Reshaping a nanobody against a DUF3016 protein

A methionine near the end of the target chain lies against the nanobody's framework, a little apart from the strand that runs alongside its CDR3 loop. The target is a DUF3016 domain-containing protein from an unclassified Psychrosphaera. Every structure and binding effect described here is computed, and none is measured.

The target sequence is: MKLGLLIIFFLTLPTAAYFDENAKNVNVTWHQPAKYTDVRGTNESKARFQKRVFNQLEKHIVKLAASLPKDIQLDMTITDVNLAGDVQFNFSMNREIRIVKSIYWPKIAFDFKITQSDKLLDQGSVVIKDMSFMHRGGLLRSSSDSFKYDKRLLTNWFNNELQQKVTNFGKINSAVMSE

The starting nanobody, our first baseline, is: QVQLQESGGGLVQAGGSLRLSCAASGSGVKGGPMGWYRQAPGKEREFVAGILWAGLTNYADSVKGRFTISRDNAKNTVYLQMNSLKPEDTAVYYCAVKLRKVIDIGGGTSVSELYWGQGTQVTVSS

This is the structural model for those sequences.
């Protein structure tokens, strides 16, 4: 929250090549990523692969959050990532590759907090998964996005859970246990 | 089956401190929020403090600045450090855990239930 205010004060308007996203209404934290179930690369260091994955997923979350009302703040703390697929050794190629099959569905776990004008609307802990990810609308054959299925998890949660919470806001204090 | 074991209650003078602990066990408790509620005689059970898996906390206004909630995820244990205790803090303190909500796209959403401990008495004398 403090960092978002600092970003707003700098002269970012003259930079025509980049979108000014200093009005971001989401904060993403990656909690203990060494403990995540599957963020495993094949031909790059673990650290480099994780940075690429987290950057791609975070950019997607920021893009999704841009459609939220301006007075809505979303804080997400990612607690587990299990990327679609499974890394297996391929004897024909003599190297590891990530195999994408229906039995290797994606999963993401996170804590969230939603505030509106600094008033708590909702918070909780969730796991989102897509056990039918390969049977929904076919394959994205021409897509070069290695994380398209994992991004679709986040898109679905935003559209079907988060938007409902923002639109049909209920009382936070009536929750049996708040976090 | 979910089980919660509370400890650390007792008698203390006003201005004193106590530390409550609660260990959770059973299927589904890992990853879920934990917290504390309290019930004074003749009153309804009220929220005191809660903590999410990754450490985000929430407090009732009446205890902010005096109570601190924390957790040890390896032991699946939540703690409540209660400082500057007042006679109005006298109550039975209940540990609670809420199972993490699981959402399968196009499938089903799990029921998220709240489970309670048996309670531990905290008495603050004037």
């Amino acid at each position: 929250m403090k960092l978002g205010l600092l970003i707003i004060f700098f002269l970012t308007l003259p930079t025509a090549a980049y979108f000014d996203e200093n009005a971001k209404n989401v904060n993403v934290t990656w909690h203990q990523p060494a403990k995540y179930t599957d963020v495993r690369g094949t031909n790059e260091s673990k650290a480099r692969f994780q940075k690429r994955v987290f950057n791609q997923l975070e950019k997607h979350i920021v893009k999704l959050a841009a459609s939220l009302p301006k007075d809505i703040q979303l804080d997400m703390t990612i607690t587990d990532v299990n990327l679609a697929g499974d890394v297996q050794f391929n004897f024909s190629m003599n190297r590891e590759i990530r195999i994408v099959k229906s039995i290797y569905w994606p999963k993401i776990a996170f804590d969230f907090k939603i505030t509106q004008s600094d008033k708590l609307l909702d918070q909780g802990s969730v796991v989102i998964k897509d056990m039918s990810f390969m049977h929904r609308g076919g394959l994205l054959r021409s897509s070069s996005d290695s994380f398209k299925y994992d991004k679709r998890l986040l898109t679905n949660w935003f559209n079907n859970e988060l938007q409902q919470k923002v639109t049909n806001f209920g009382k936070i204090n009536s929750a049996v246990m708040s976090e | 089956q979910v089980q919660l074991q509370e400890s650390g209650g007792g008698l203390v003078q006003a201005g004193g401190s106590l530390r409550l602990s609660c260990a959770a066990s059973g299927s589904g408790v890992k990853g879920g929020p934990m917290g504390w509620y309290r019930q004074a005689p003749g009153k309804e059970r009220e929220f005191v403090a809660g903590i999410l898996w990754a450490g985000l906390t929430n407090y009732a206004d009446s205890v902010k600045g005096r109570f601190t909630i924390s957790r040890d995820n390896a032991k699946n244990t939540v703690y409540l450090q209660m400082n500057s205790l007042k006679p109005e803090d006298t109550a039975v303190y209940y540990c609670a855990v809420k199972l993490r909500k699981v959402i399968d796209i196009g499938g089903g959403t799990s029921v998220s239930e709240l489970y309670w401990g048996q309670g531990t008495q905290v008495t603050v004398s004037s």

Residues are numbered sequentially along each chain, without an antibody numbering scheme.

We begin with G35->V in CDR1, where the glycine only grazes that methionine, target M177. The candidate is level with the baseline in silico. Valine makes no lasting contact, so its bulk seems tolerated but unused, and glycine stays.

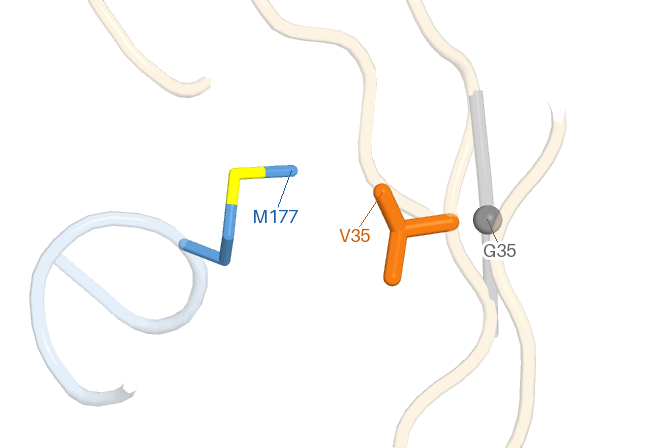
G35->V near target M177, with the old binder laid onto the new pose, the old side chain in gray, the new in orange and target residues in blue. These views use one predicted model apiece and draw its polar contacts as dashes; only those that persist from model to model count as bonds in the text.

Next comes R100->F in CDR3. The arginine lies across target S125, V126 and V127. The modelled interaction gets much weaker. No reliable pose emerges, so we can only guess that a rigid ring cannot replace this flexible, charged chain.

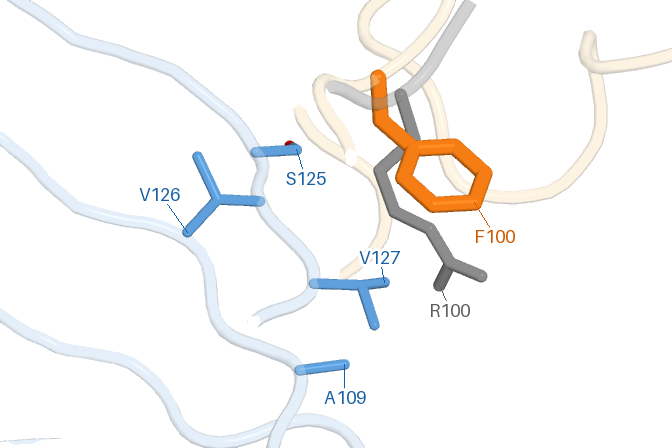
R100->F with target A109, S125, V126 and V127.

Now we pair P33->V in CDR1 with L56->F in CDR2. The proline rests on target S125, the leucine on target K113. The modelled interaction is essentially unchanged. Valine meets target Q123 and G124, while phenylalanine still contacts only K113. Neither mutation is kept.

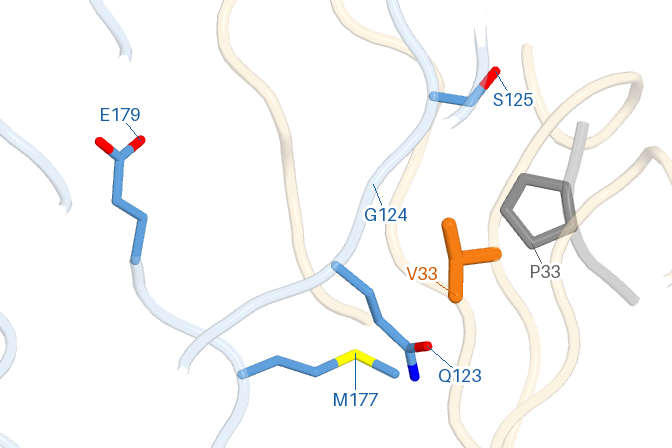
P33->V with target Q123, G124 and S125.

Another candidate combines N58->Q in CDR2 with L114->M in CDR3. The asparagine skims target L120 and Q123, and the leucine leans on target M177. It underperforms in silico. Glutamine touches target L120 and hydrogen-bonds to Q123, but binder M114 and Y37 no longer pack against M177. That loss may outweigh the gain, though we cannot separate the mutations.

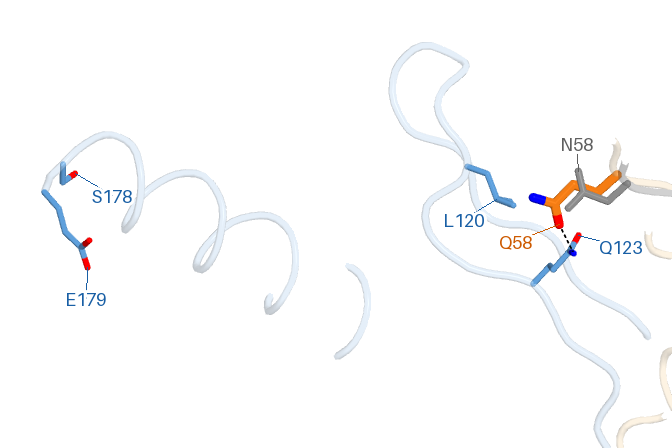
N58->Q with target L120 and Q123.

R100->H returns to the arginine spanning target S125 through V127. The modelled interaction weakens. Histidine keeps target S125 and V127 but misses V126. Both rings fare worse than arginine, suggesting that its reach or charge suits this spot.

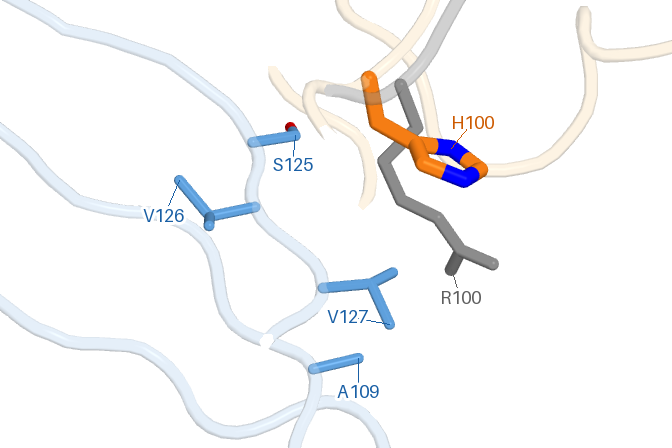
R100->H with target S125, V126 and V127.

With N58->L, the asparagine at the fringe of target L120 and Q123 changes alone. This candidate underperforms the baseline in silico. Leucine makes only glancing contacts, the pose shifts, and binder Y37 and L114 lose their packing with target M177. As with the glutamine candidate, loosening around that methionine is a plausible cost.

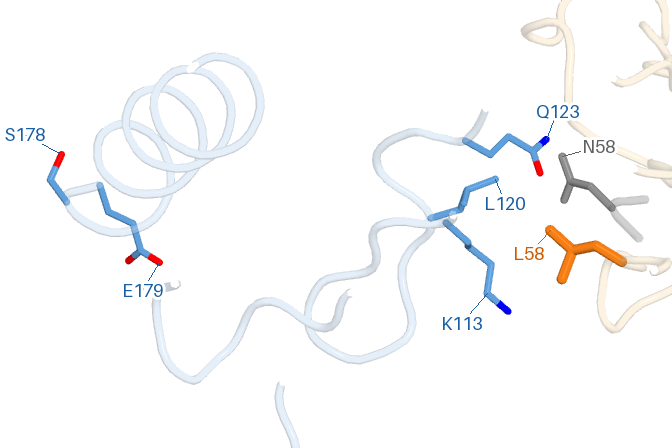
N58->L with target K113, L120 and Q123.

In CDR3 we try V102->I with D104->L. Both old residues touch target K129; the aspartate also contacts target M131, hydrogen-bonds to its backbone and sits near the like-charged D130. The modelled interaction gets weaker. Both replacements keep target K129, but the M131 contacts vanish, as does the salt bridge from binder K101 to target E161. Removing a repulsion apparently does not repay those losses.

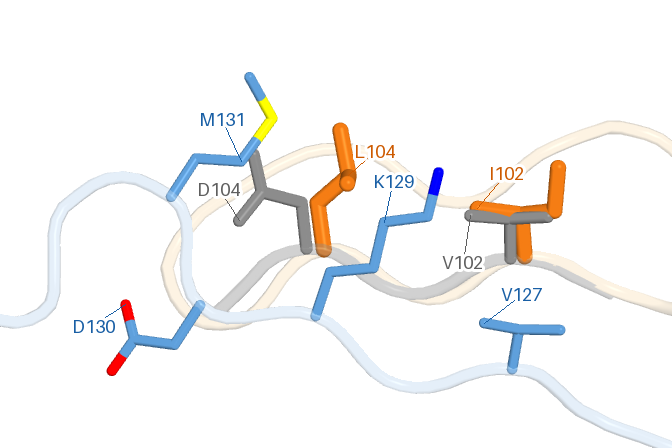
V102->I and D104->L with target K129, D130 and M131.

Then comes A54->P in CDR2 with I103->L in CDR3. The alanine touches target H31 and T77, and its backbone hydrogen-bonds to target D111. The isoleucine pairs its backbone with target V127 and K129 and contacts I128 and E161. The pair underperforms by a wide margin in silico. The pose shifts, with leucine preserving the backbone pairing and proline retaining only target T77. Proline has no amide hydrogen to offer target D111, making it the likelier cause, though it is not tested alone.

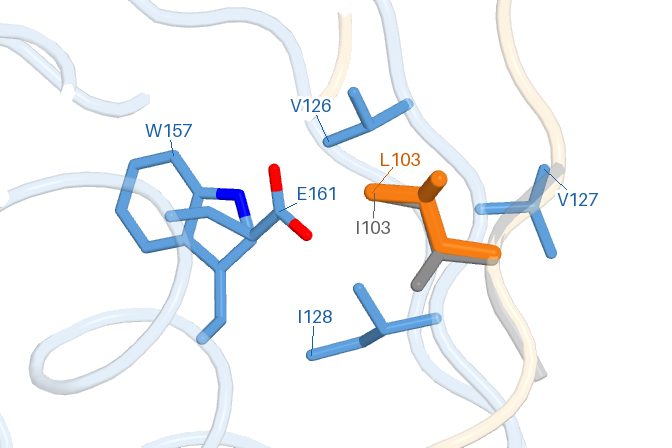
I103->L with target V126, V127, I128, W157 and E161.

Consider P33->S with L56->F, again replacing the proline on target S125 and the leucine on target K113. This candidate outperforms the baseline in silico. Serine hydrogen-bonds to target S125 and touches M177, while the ring spreads across target D75, D111, F112 and K113. The earlier pairing with valine gave no gain, so a small polar residue at binder position 33 seems to matter, perhaps by letting the ring settle. Both mutations enter the baseline.

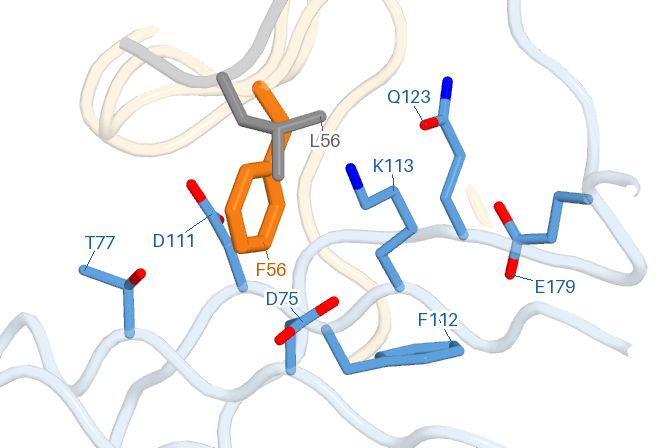
L56->F with target D75, D111, F112 and K113.

E113->N changes a CDR3 glutamate that has no persistent contact with the target. The modelled interaction holds steady. Asparagine finds no partner either, so the charge here appears unimportant, and the baseline stands.

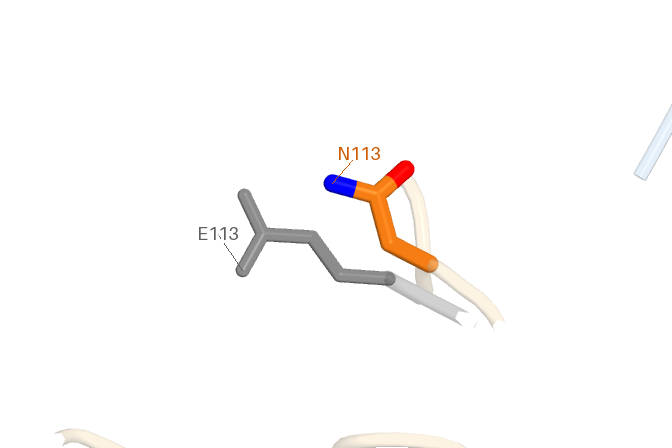
E113->N, with no target residue close enough to draw.

In CDR2, W53->F replaces a tryptophan that rests on target T79 and hydrogen-bonds through its backbone to target D111. The modelled interaction gets stronger. Phenylalanine keeps both contacts. Elsewhere, binder N58 gains a hydrogen bond to the backbone of target V176, and binder K98 to those of S178 and E179, while some packing on that tail is lost. The smaller ring may allow better seating, and we carry it forward.

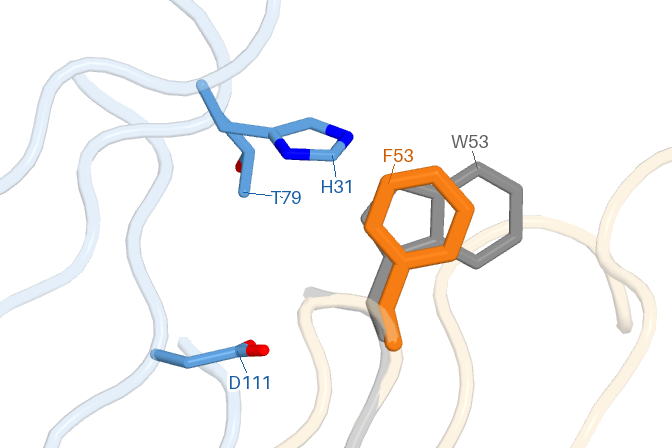
W53->F with target H31, T79 and D111.

F56->R replaces the ring covering target D75, D111, F112 and K113. In silico, it underperforms badly. Arginine retains only target D75 and K113, and binder N58 loses its hold on target L120 and V176. Lost packing and a positive charge beside the target's lysine probably both contribute.

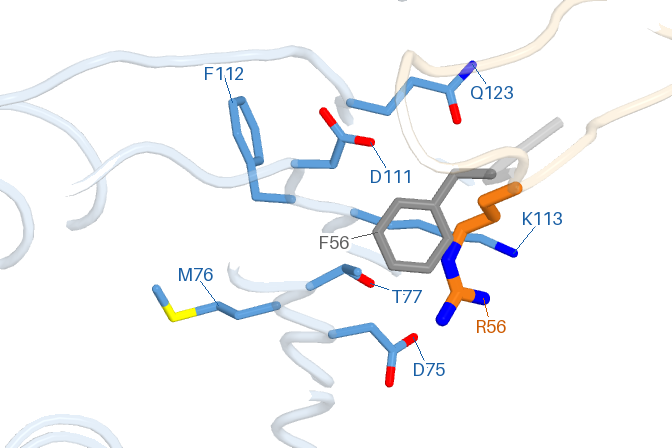
F56->R with target D75, D111, F112 and K113.

Back in CDR1, M34->F alters a residue that just brushes target M177. The modelled interaction gets weaker. The ring comes into no firmer contact, binder F47 leaves target M177, and binder N58 and K98 lose hydrogen bonds to the tail. This position usually faces a nanobody's core, so extra bulk may disturb its neighbors.

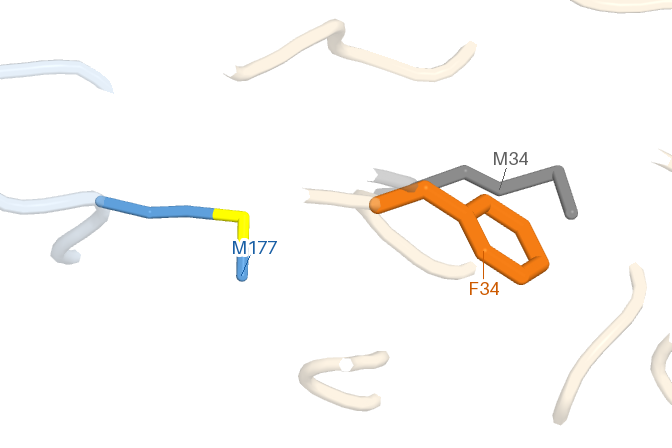
M34->F with target M177.

G107->S changes a CDR3 glycine that stays clear of the target. The candidate outperforms the baseline in silico and replaces it. Serine also stays clear, but binder S33 regains its hydrogen bond to target S125, and binder I105 trades target D130 and R136 for W157. Serine may restrict the loop's flexibility, although the contacts do not establish a cause.

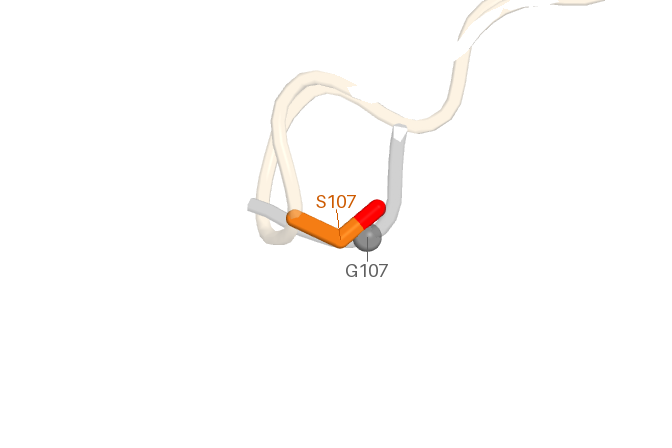
G107->S, with no target residue close enough to draw.

I103->F revisits the isoleucine that pairs with target V127 and K129 and touches I128 and E161. The modelled interaction weakens. The ring keeps these contacts and adds target V126 and W157, but binder I105 loses W157. It may crowd out a neighbor that fits there better, so isoleucine stays.

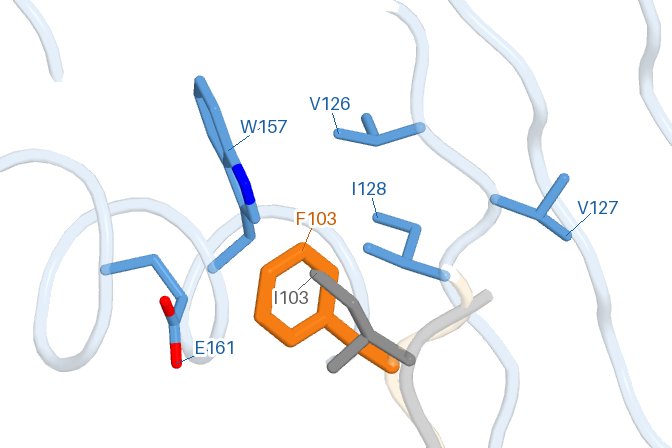
I103->F with target V126, I128, W157 and E161.

The best design therefore carries P33->S, W53->F, L56->F and G107->S. It far outperforms the starting nanobody in silico, with a confidently predicted interface.

Its sequence is: QVQLQESGGGLVQAGGSLRLSCAASGSGVKGGSMGWYRQAPGKEREFVAGILFAGFTNYADSVKGRFTISRDNAKNTVYLQMNSLKPEDTAVYYCAVKLRKVIDIGSGTSVSELYWGQGTQVTVSS

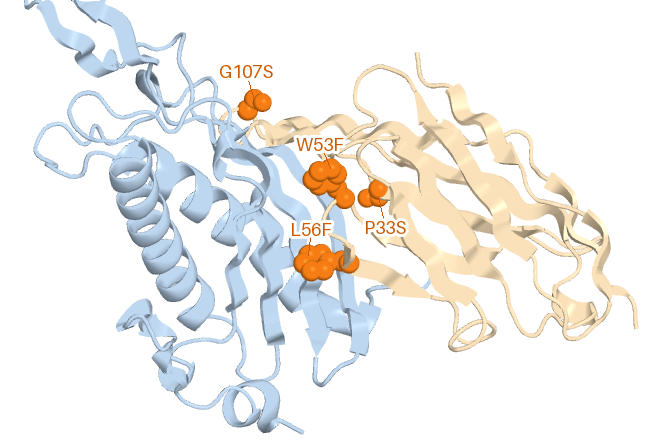
The final complex, with the target in pale blue, the binder in pale orange and side chains that differ from the start as orange spheres.

What does this target want? The predictions favor a CDR3 whose backbone, at binder K101, I103 and I105, pairs with the target strand from S125 to K129. They favor arginine at binder position 100, isoleucines facing target I128 and W157, and an aspartate at 104 reaching target M131, with serine at 107 behind them.

In CDR2, they favor phenylalanines at 53 and 56 and a free backbone amide at 54 for target D111. Around the target's M177 tail, they favor a small polar residue at binder position 33, which also reaches target S125, supported by binder Y37, F47, N58 and K98.

They argue against rings at binder positions 34, 100 and 103, leucine at 58, positive charge at 56 and, less certainly, proline at 54. A larger side chain helps little if its new contacts come at the expense of its neighbors'.